# A minibinder against a Pseudomonas DUF669 protein

The target was a DUF669 domain-containing protein from Pseudomonas, or possibly one domain of it. Its site combined a sheet, the surrounding loops and a C-terminal tail rich in proline and lysine. All structures and binding effects described here were predicted by models, and none was measured experimentally.

Target sequence: MKNNATGRFKWKVGAQAFESTDLGFVADDQSEDFVVQARSTASDGVDVELTLYIPERDPQRKKYTYGSHDEYQASVHYTVGGRPNSWQGGYVVREAADFSSSDPGIWRVKLIFGIEVALNGGVISIKGEGDVKGAAPWGKTLRKRFPSKPKRKPLPPG

Starting binder, 68 residues: MEEVEAWDLFGATVYELTEEQAKRLAKNPKFVVVRLDSGRYYAATFKDGGRVSLSFARFLARLADRLR

In silico complex, binder last:
């Protein structure tokens, strides 16, 4: 993920607290959606990553609740040791946003979240908040992040 | 075995499909199938089998379309 993002995220997984300034902020140049990522390492050395997709840049505060059938809906997952775990409950709030500049490098957003994921045979609560400034544009930057060609895979059953 | 191009992006897998493949896969509730302005069809699902929202599927499809 592009390294120009600055800010801080804090979250808890059960009783364990995490803090991160290793952030990603990627915005689609052809729509209003964006992705924020926060990376950390647990005390046992396992890399973790919170990834939040938000479908709208509107500066007005908005809450996205799991299970909504709305076309414009958040998607959240928590990656542990490279294994993503998609949310099965909870919410994400776009608490504040400023996308008014023509320069994505000064765009900023604040998120609040409380989600549930399936992990190790149980349901784990992940609660936190964070802010990030400095979106990375799509295109050449994302190609450096994803340099490999697509893989050929069997078509999933219909 | 019928194979397709696929990308692993933001915890999801995105598949590039023909129109006929898209019609078949649209019957599977775990997948969200979209058609981009380019005319190309894509489907997406989380790698753990969770369903992505329609807007996220479009985001992933646009990213895959640029990466192809």
């Amino acid at each position: 993920m592009k390294n120009n993002a600055t800010g801080r995220f804090k979250w808890k997984v059960g009783a364990q607290a995490f803090e991160s300034t290793d952030l990603g902020f990627v915005a689609d140049d052809q729509s209003e959606d964006f992705v924020v990522q926060a990376r950390s390492t647990a005390s046992d050395g396992v890399d973790v990553e919170l990834t939040l997709y938000i479908p709208e840049r509107d500066p007005q505060r908005k809450k996205y609740t799991y299970g909504s059938h709305d076309e414009y809906q958040a998607s959240v997952h928590y990656t542990v040791g490279g294994r993503p775990n998609s949310w099965q409950g909870g919410y994400v709030v776009r608490e504040a946003a400023d996308f008014s500049s023509s320069d994505p490098g000064i765009w900023r957003v604040k998120l609040i979240f409380g989600i549930e994921v399936a992990l190790n045979g149980g349901v784990i609560s992940i609660k936190g908040e964070g802010d990030v400034k400095g979106a990375a544009p799509w295109g050449k930057t994302l190609r450096k992040r994803f340099p490999s060609k697509p893989k050929r895979k069997p078509l999933p059953p219909g | 075995m019928e194979e397709v191009e696929a990308w692993d992006l933001f915890g999801a897998t995105v598949y590039e499909l023909t129109e006929e493949q898209a019609k078949r896969l649209a019957k599977n509730p775990k997948f969200v199938v979209v058609r981009l302005d380019s005319g190309r069809y894509y489907a997406a699902t989380f790698k753990d089998g969770g369903r992505v929202s329609l807007s996220f599927a479009r985001f992933l499809a646009r990213l895959a379309d640029r990466l192809r």

The binder's first strand paired with the target's tail, while its second helix lay across the target's sheet near Tyr53 and reached toward Trp138. Each step mutated the best design so far and was compared with it. Mutated residues always belong to the binder.

## The helices and the loop around binder Asp48

Step 1 combined Gln21Met, Ser55Asp and Arg68Asp. Gln21 had packed on target Leu155, Arg68 had grazed target Arg143, and Ser55 had hydrogen-bonded to target Tyr53, Glu71 and Gln73. The mutations compromised predicted affinity. Met21 and Asp68 made similar contacts, but Asp55 lost the bonds to Tyr53 and Glu71, perhaps because Glu71 repelled its negative charge.

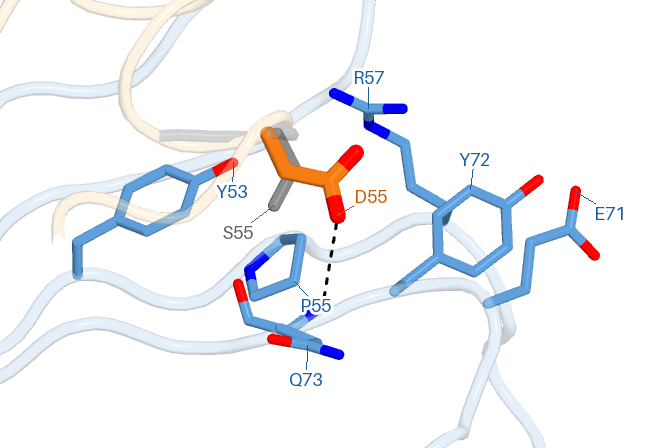
Ser55Asp near target Tyr53, Glu71 and Gln73, with the old side chain gray, the new one orange and target residues blue. Only one of the repeated predictions is pictured each time, with dashes for its possible hydrogen bonds; the text goes by what most predictions agree on, which may be fewer bonds.

Step 2 introduced Arg24Val, Leu25Ala and Leu63Asn. Arg24 had skimmed the target's tail, Leu25 had rested on target Pro156, and Leu63 on target Trp138 and Leu142. The variant was predicted to bind about as well as the best design so far and was not kept. Val24 and Ala25 made no steady contact, while Asn63 retained both partners and hydrogen-bonded to Trp138, possibly compensating.

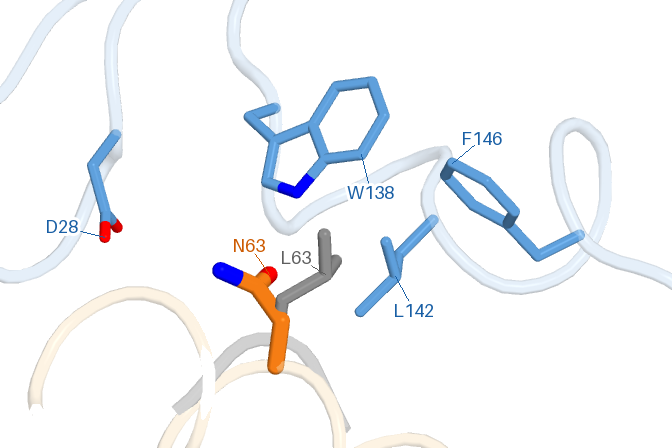
Leu63Asn beside target Trp138 and Leu142.

Step 3 paired Asp48Gln with Leu54Tyr. Asp48 had packed on target Asn85 and hydrogen-bonded to the side chain and backbone of target Ser86; Leu54 had touched target Glu71. The computed result was a loss in binding. Tyr54 stayed on Glu71, but Gln48 shifted to target Gly82, Arg83 and Pro84, suggesting that the shorter aspartate suited Ser86 better.

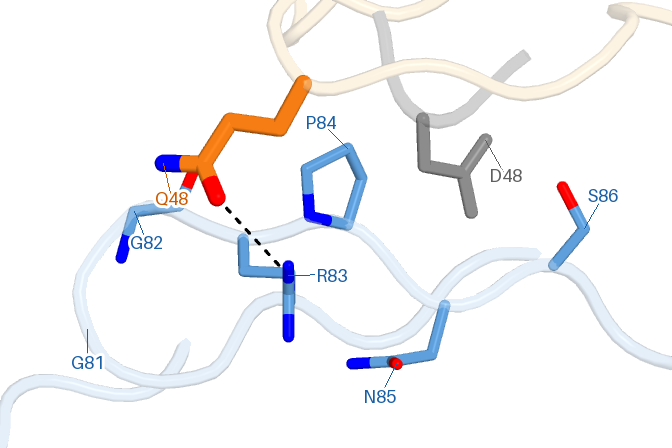
Asp48Gln along target residues Gly82 to Ser86.

Step 4 made Glu5Asn, Phe46Ser and Gly50Arg. Glu5 had formed a salt bridge with target Arg152, Phe46 had covered target Ser75, His77 and Ser86, and Gly50 had brushed Ser86. Modelled binding was better, and all three mutations were carried forward. Asn5 hydrogen-bonded to Arg152, Ser46 made only faint contact, and Arg50 packed on Ser86 and bonded to target Gln88. Arginine's reach may have helped, but no mutation was tested alone.

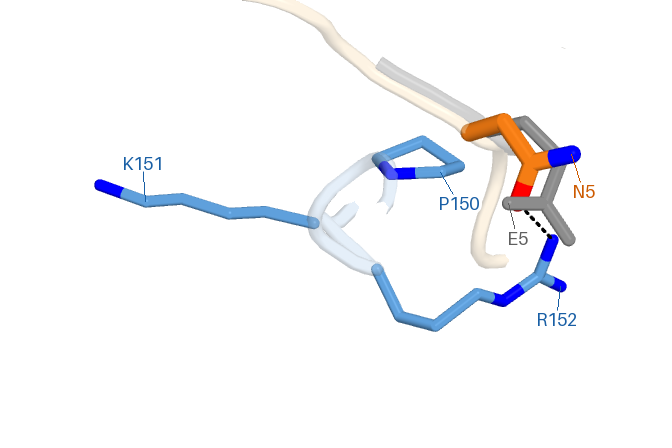
Glu5Asn beside target Pro150 and Arg152.

## The first strand and the face of the second helix

Step 5 tried Glu2Leu, Val4Trp and Arg58Asn. Glu2 and Val4 had made backbone hydrogen bonds with target Leu155 and Lys153, respectively, and both had packed on Leu155; Arg58 had no steady partner in this design. The mutations severely compromised predicted affinity. Trp4 kept its backbone bond, but Leu2 lost its own, and binder Gln21 and Leu25 left their usual partners. The bulky indole may have displaced the tail.

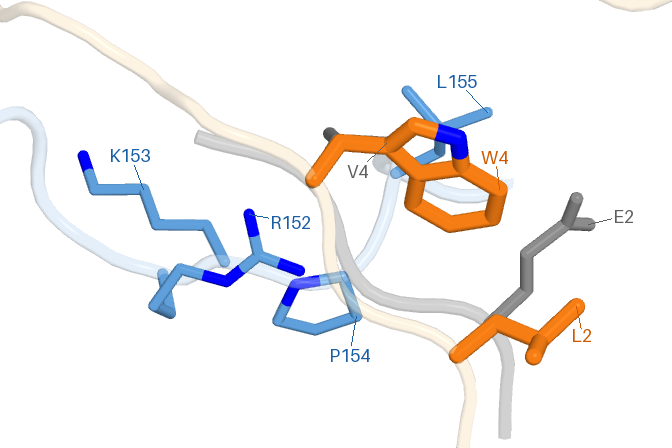
Val4Trp and Glu2Leu along target Lys153, Pro154 and Leu155.

Step 6 brought in Glu3Lys, Asp48Ser and Leu67Val. Glu3 had lain against target Arg152 and Lys153, Asp48 against target Asn85 and Ser86, and Leu67 against target Phe146. The variant was expected to bind less avidly. Lys3 kept its contacts but added positive charge beside a basic tail. Ser48 retained only part of the Ser86 bonding, and Val67 traded Phe146 for target Leu142 and Arg143. Any of these could have contributed.

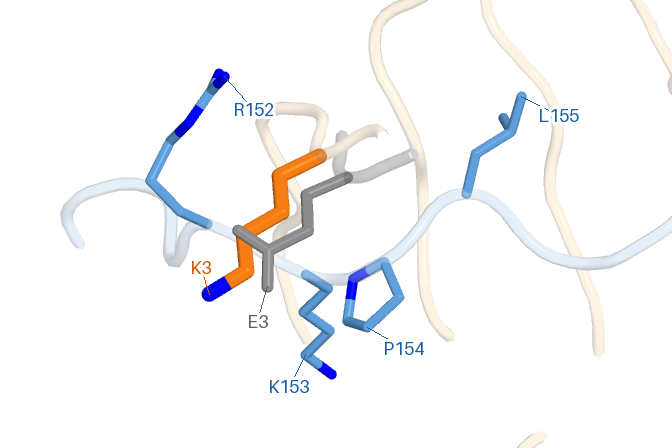
Glu3Lys beside target Arg152 and Lys153.

Step 7 combined Glu3Thr and Ser55Arg. Glu3's backbone had bonded to target Arg152, and Ser55 had sat among target Tyr53, Glu71, Tyr72 and Gln73. The prediction was a loss relative to the best design so far. Thr3 still bonded to Arg152, while Arg55 reached for a salt bridge with target Asp33. Serine's bonds to Glu71 and Gln73 disappeared, as did binder Ser53's to Gln73, which may have outweighed the new bridge.

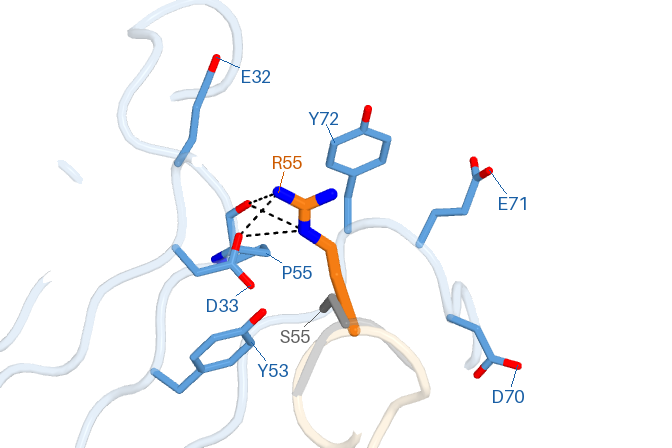
Ser55Arg among target Asp33, Tyr53 and Glu71.

Step 8 made Phe56Ile and Leu63Met. Phe56 had packed on target Tyr53 and Ser75, and Leu63 on target Trp138 and Leu142. Computed binding was far worse. Both replacements kept those partners and Met63 added target Phe146, so their contacts did not explain the drop. Binder Ser55 did lose a bond to Tyr53, hinting that branched isoleucine fitted less well than a flat ring.

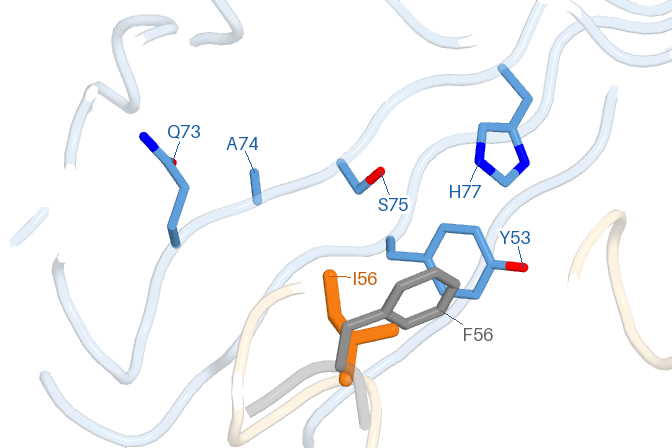
Phe56Ile against target Tyr53 and Ser75.

Step 9 paired Phe56Tyr with Phe59Val. Both rings had touched target Tyr53, with Phe59 also spanning target Asp28, Asp33, Val35 and Trp138. The mutations lowered predicted affinity. Tyr56 preserved its packing, but Val59 no longer reached Val35 or Tyr53, probably leaving this hydrophobic patch underfilled.

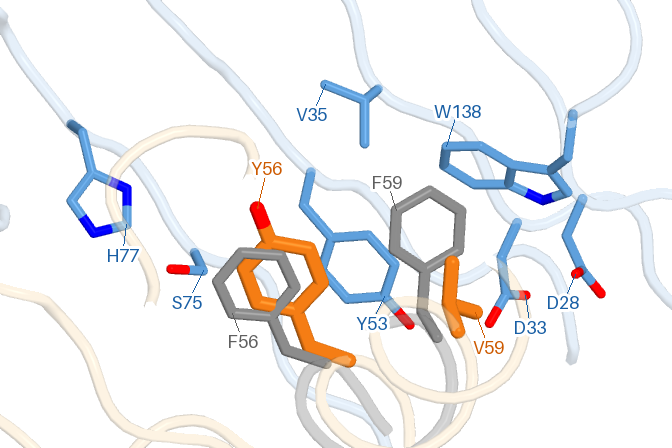
Phe59Val and Phe56Tyr near target Val35, Tyr53 and Ser75.

## Around target Phe146 and the tail

Step 10 introduced Leu9Ser, Arg62Pro and Leu67Phe. Both leucines had packed on target Phe146, and Arg62 had formed a salt bridge with target Asp28. The variant was predicted to bind far less avidly. Its placement was too uncertain for contacts to be read. Proline within a helix was a plausible culprit, since it cannot donate a backbone hydrogen bond.

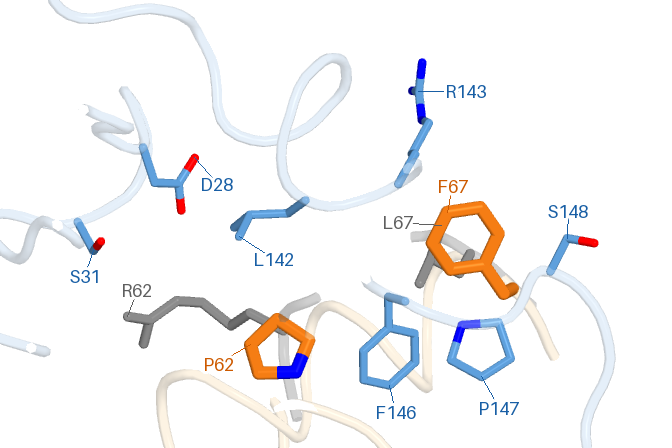
Leu67Phe and Arg62Pro, with target Asp28, Arg143 and Phe146.

Step 11 tried Val4Glu, Asp8Gln and Leu9Ile. Val4 had packed on target Leu155, Asp8 had paired with the charge of target Lys153, and Leu9 had touched target Phe146. The modelled result was a loss in binding. Ile9 held its contact, but Glu4 gave up Leu155 and neutral Gln8 lost the salt bridge. Binder Leu25 and Asn28 also released the tail's tip, suggesting a looser grip overall.

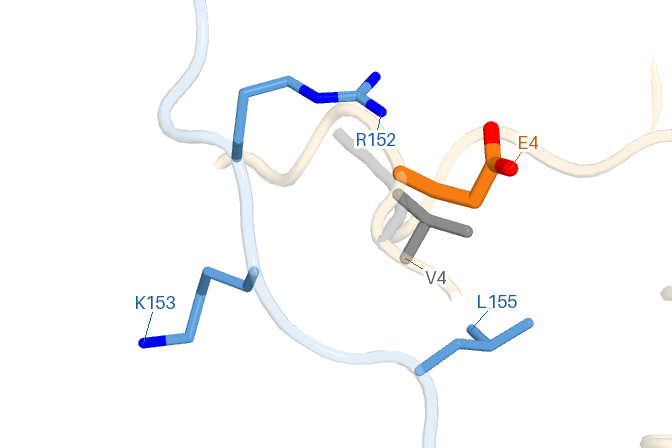
Val4Glu near target Lys153 and Leu155.

Step 12 combined Asn5Gly, Asp8Glu and Asp48Val. Asn5 had engaged target Pro150 and Arg152, Asp8 target Lys153, and Asp48 target Asn85 and Ser86. Predicted binding was much worse. Glu8 preserved the salt bridge, whereas Gly5 scarcely met the tail and Val48 had no steady partner. Glycine may have loosened the strand, and valine's side chain could not hydrogen-bond to Ser86.

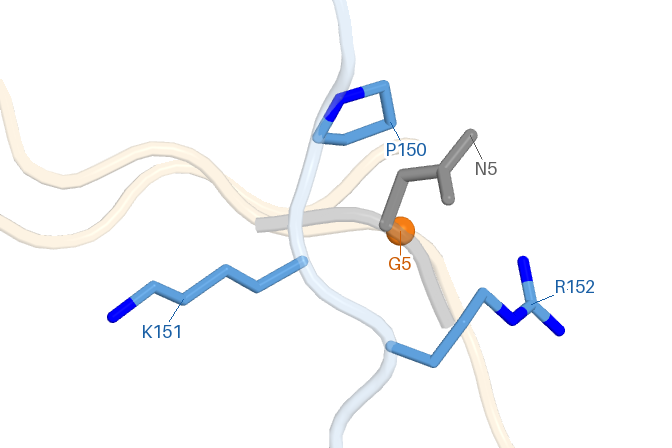
Asn5Gly beside target Pro150, Lys151 and Arg152.

Step 13 made Phe10Asn and Phe56Met. Phe10 had nestled among target Val26, Val35, Gln37, Thr51 and Phe146, and Phe56 against target Tyr53 and Ser75. The mutations sharply reduced computed affinity. Small, polar Asn10 made only glancing contacts and Met56 lost Ser75, so the likely cost was the broad packing that the rings had supplied.

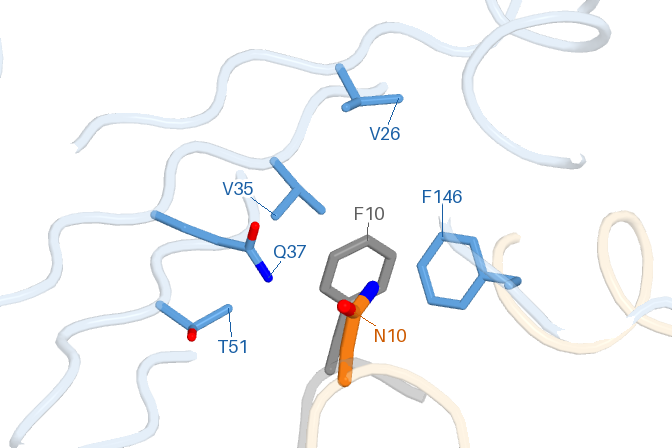
Phe10Asn among target Val26, Val35, Gln37 and Thr51.

Step 14 brought in Val4Ile, Leu9Phe and Arg24Glu. Val4 had touched target Leu155, Leu9 target Phe146, and Arg24 had only skirted the tail's tip. The variant was expected to bind about as well as the best design so far, which stayed in place. Ile4 and Phe9 kept the same partners and Glu24 remained peripheral, suggesting some room for hydrophobic exchanges at positions 4 and 9.

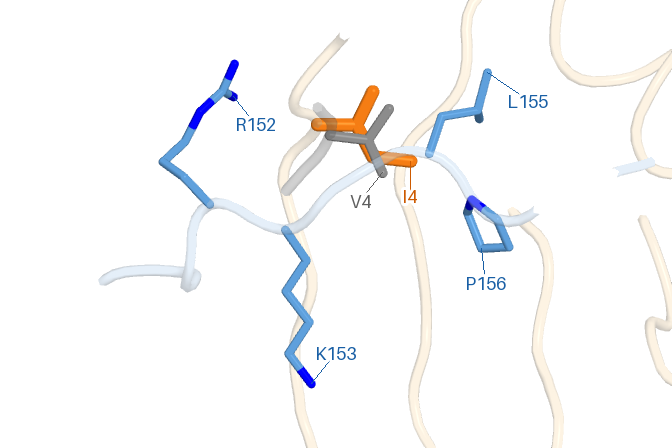
Val4Ile beside target Lys153 and Leu155.

## The second helix and its flanking loops

Step 15 paired Ser53Pro with Ser55Arg. Ser53 had bonded to the backbone of target Gln73, and Ser55 to target Tyr53, Glu71 and Gln73. The prediction was a gain in binding, and both mutations were kept. Pro53 packed on target Gln73 and Ser75, while Arg55 formed a salt bridge with Glu71 and a hydrogen bond to target Tyr72. The same arginine had reached toward Asp33 in step 7, so proline may have redirected it by stiffening the loop, although Glu3Thr complicated that comparison.

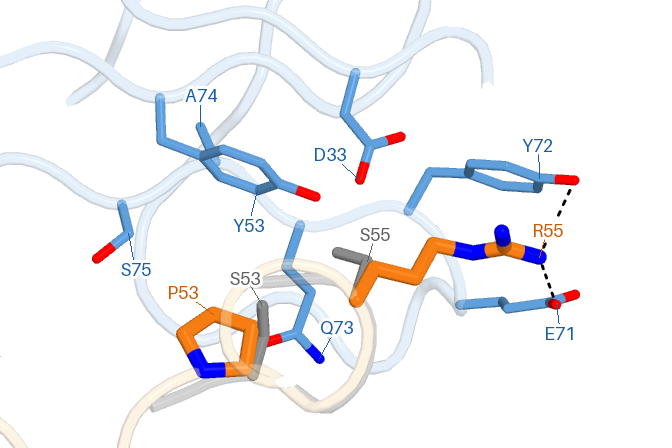
Ser55Arg and Ser53Pro near target Glu71, Tyr72, Gln73 and Ser75.

Step 16 tried Asp48Met, Arg66Lys and Leu67Ile. Asp48 had bonded to target Ser86, Arg66 had contacted target Asp29, Trp138 and Arg143, and Leu67 had packed on target Phe146. Modelled binding was far worse. Lys66 kept the salt bridge to Asp29 but lost Arg143, Ile67 only grazed Phe146, and Met48 held only target Asn85. Losing Ser86 fitted the earlier Asp48 variants, though each had carried other mutations.

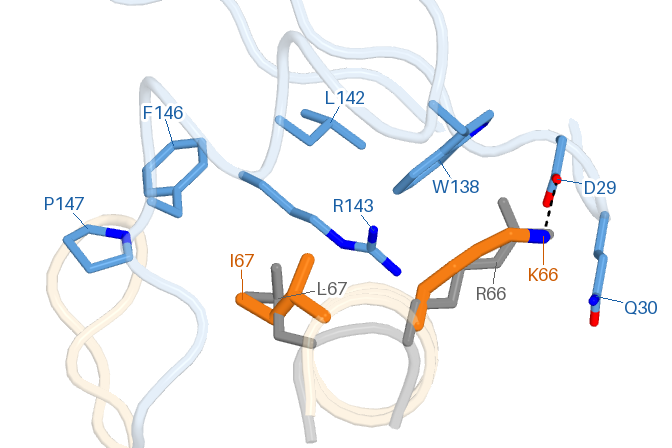
Arg66Lys and Leu67Ile near target Asp29, Trp138 and Phe146.

Step 17 introduced Thr45Ile, Lys47Ala and Ala64Val. Only Lys47 had a steady partner, target Pro84. The mutations boosted predicted affinity and were carried forward. Ala47 still touched Pro84 and the others stayed clear of the target, so new contacts did not explain the gain. Better packing within the binder, or less positive charge near the basic tail, may have helped.

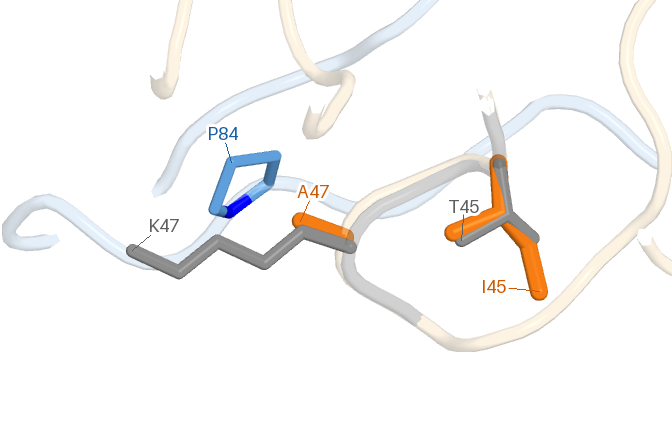
Lys47Ala and Thr45Ile, with target Pro84.

Step 18 combined Arg24Ala and Leu63Ala. Arg24 had brushed target Leu155 and Gly158, and Leu63 had rested on target Trp138. The variant was predicted to bind about equally well and was not kept. Ala24 stayed peripheral and Ala63 still touched Trp138, while binder Phe59 and Arg62 gained contact with that ring, perhaps making up for the smaller side chain.

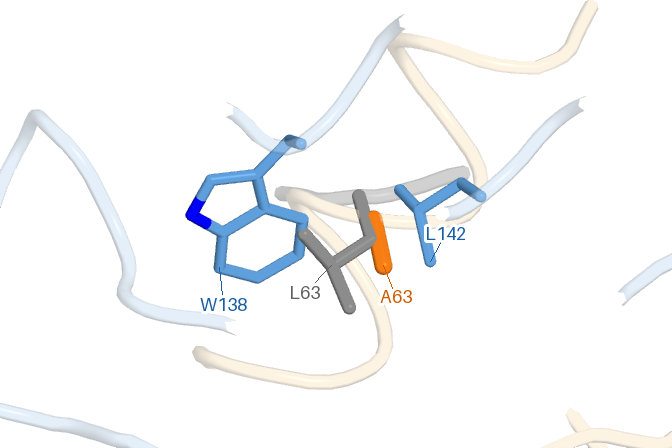
Leu63Ala beside target Trp138 and Leu142.

## The whole interface

The best design overall came from step 17 and carried Glu5Asn, Thr45Ile, Phe46Ser, Lys47Ala, Gly50Arg, Ser53Pro, Ser55Arg and Ala64Val. It was predicted to bind far better than the start, with a confidently modelled interface.

Final binder: MEEVNAWDLFGATVYELTEEQAKRLAKNPKFVVVRLDSGRYYAAISADGRRVPLRFARFLARLVDRLR

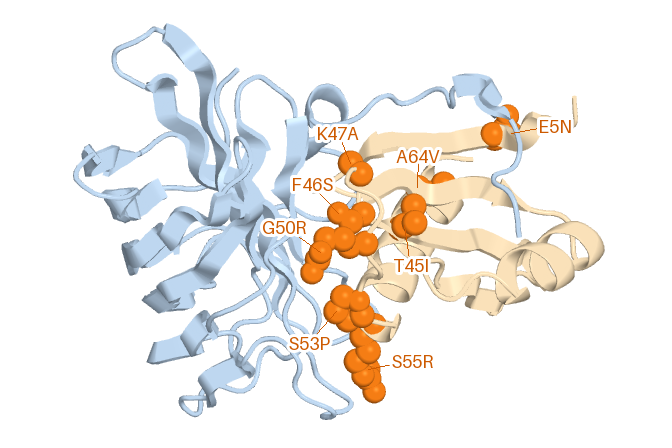
The final complex, with the target pale blue, the binder pale orange and side chains that differ from the start as orange spheres.

Because mutations came in groups, lessons about single positions remain inferences. Along the target's tail, the predictions favored intact strand pairing, valine or isoleucine at binder position 4 against Leu155, and an acid at position 8 for Lys153. Over the target's sheet, they favored phenylalanine at binder positions 10, 56 and 59, with Leu67 and a hydrophobic residue at position 9 against target Phe146.

Around that core, they favored binder Asp48 bonded to target Ser86, Pro53 together with Arg55 facing target Glu71, and Arg62 and Arg66 near target Asp28 and Asp29. Binder positions 24 and 63 tolerated smaller side chains. The predictions argued against shrinking the central rings, replacing Asp48, putting an acid at position 55, placing tryptophan, glutamate or glycine at the tested strand positions 4 and 5, or inserting proline into the middle of the second helix.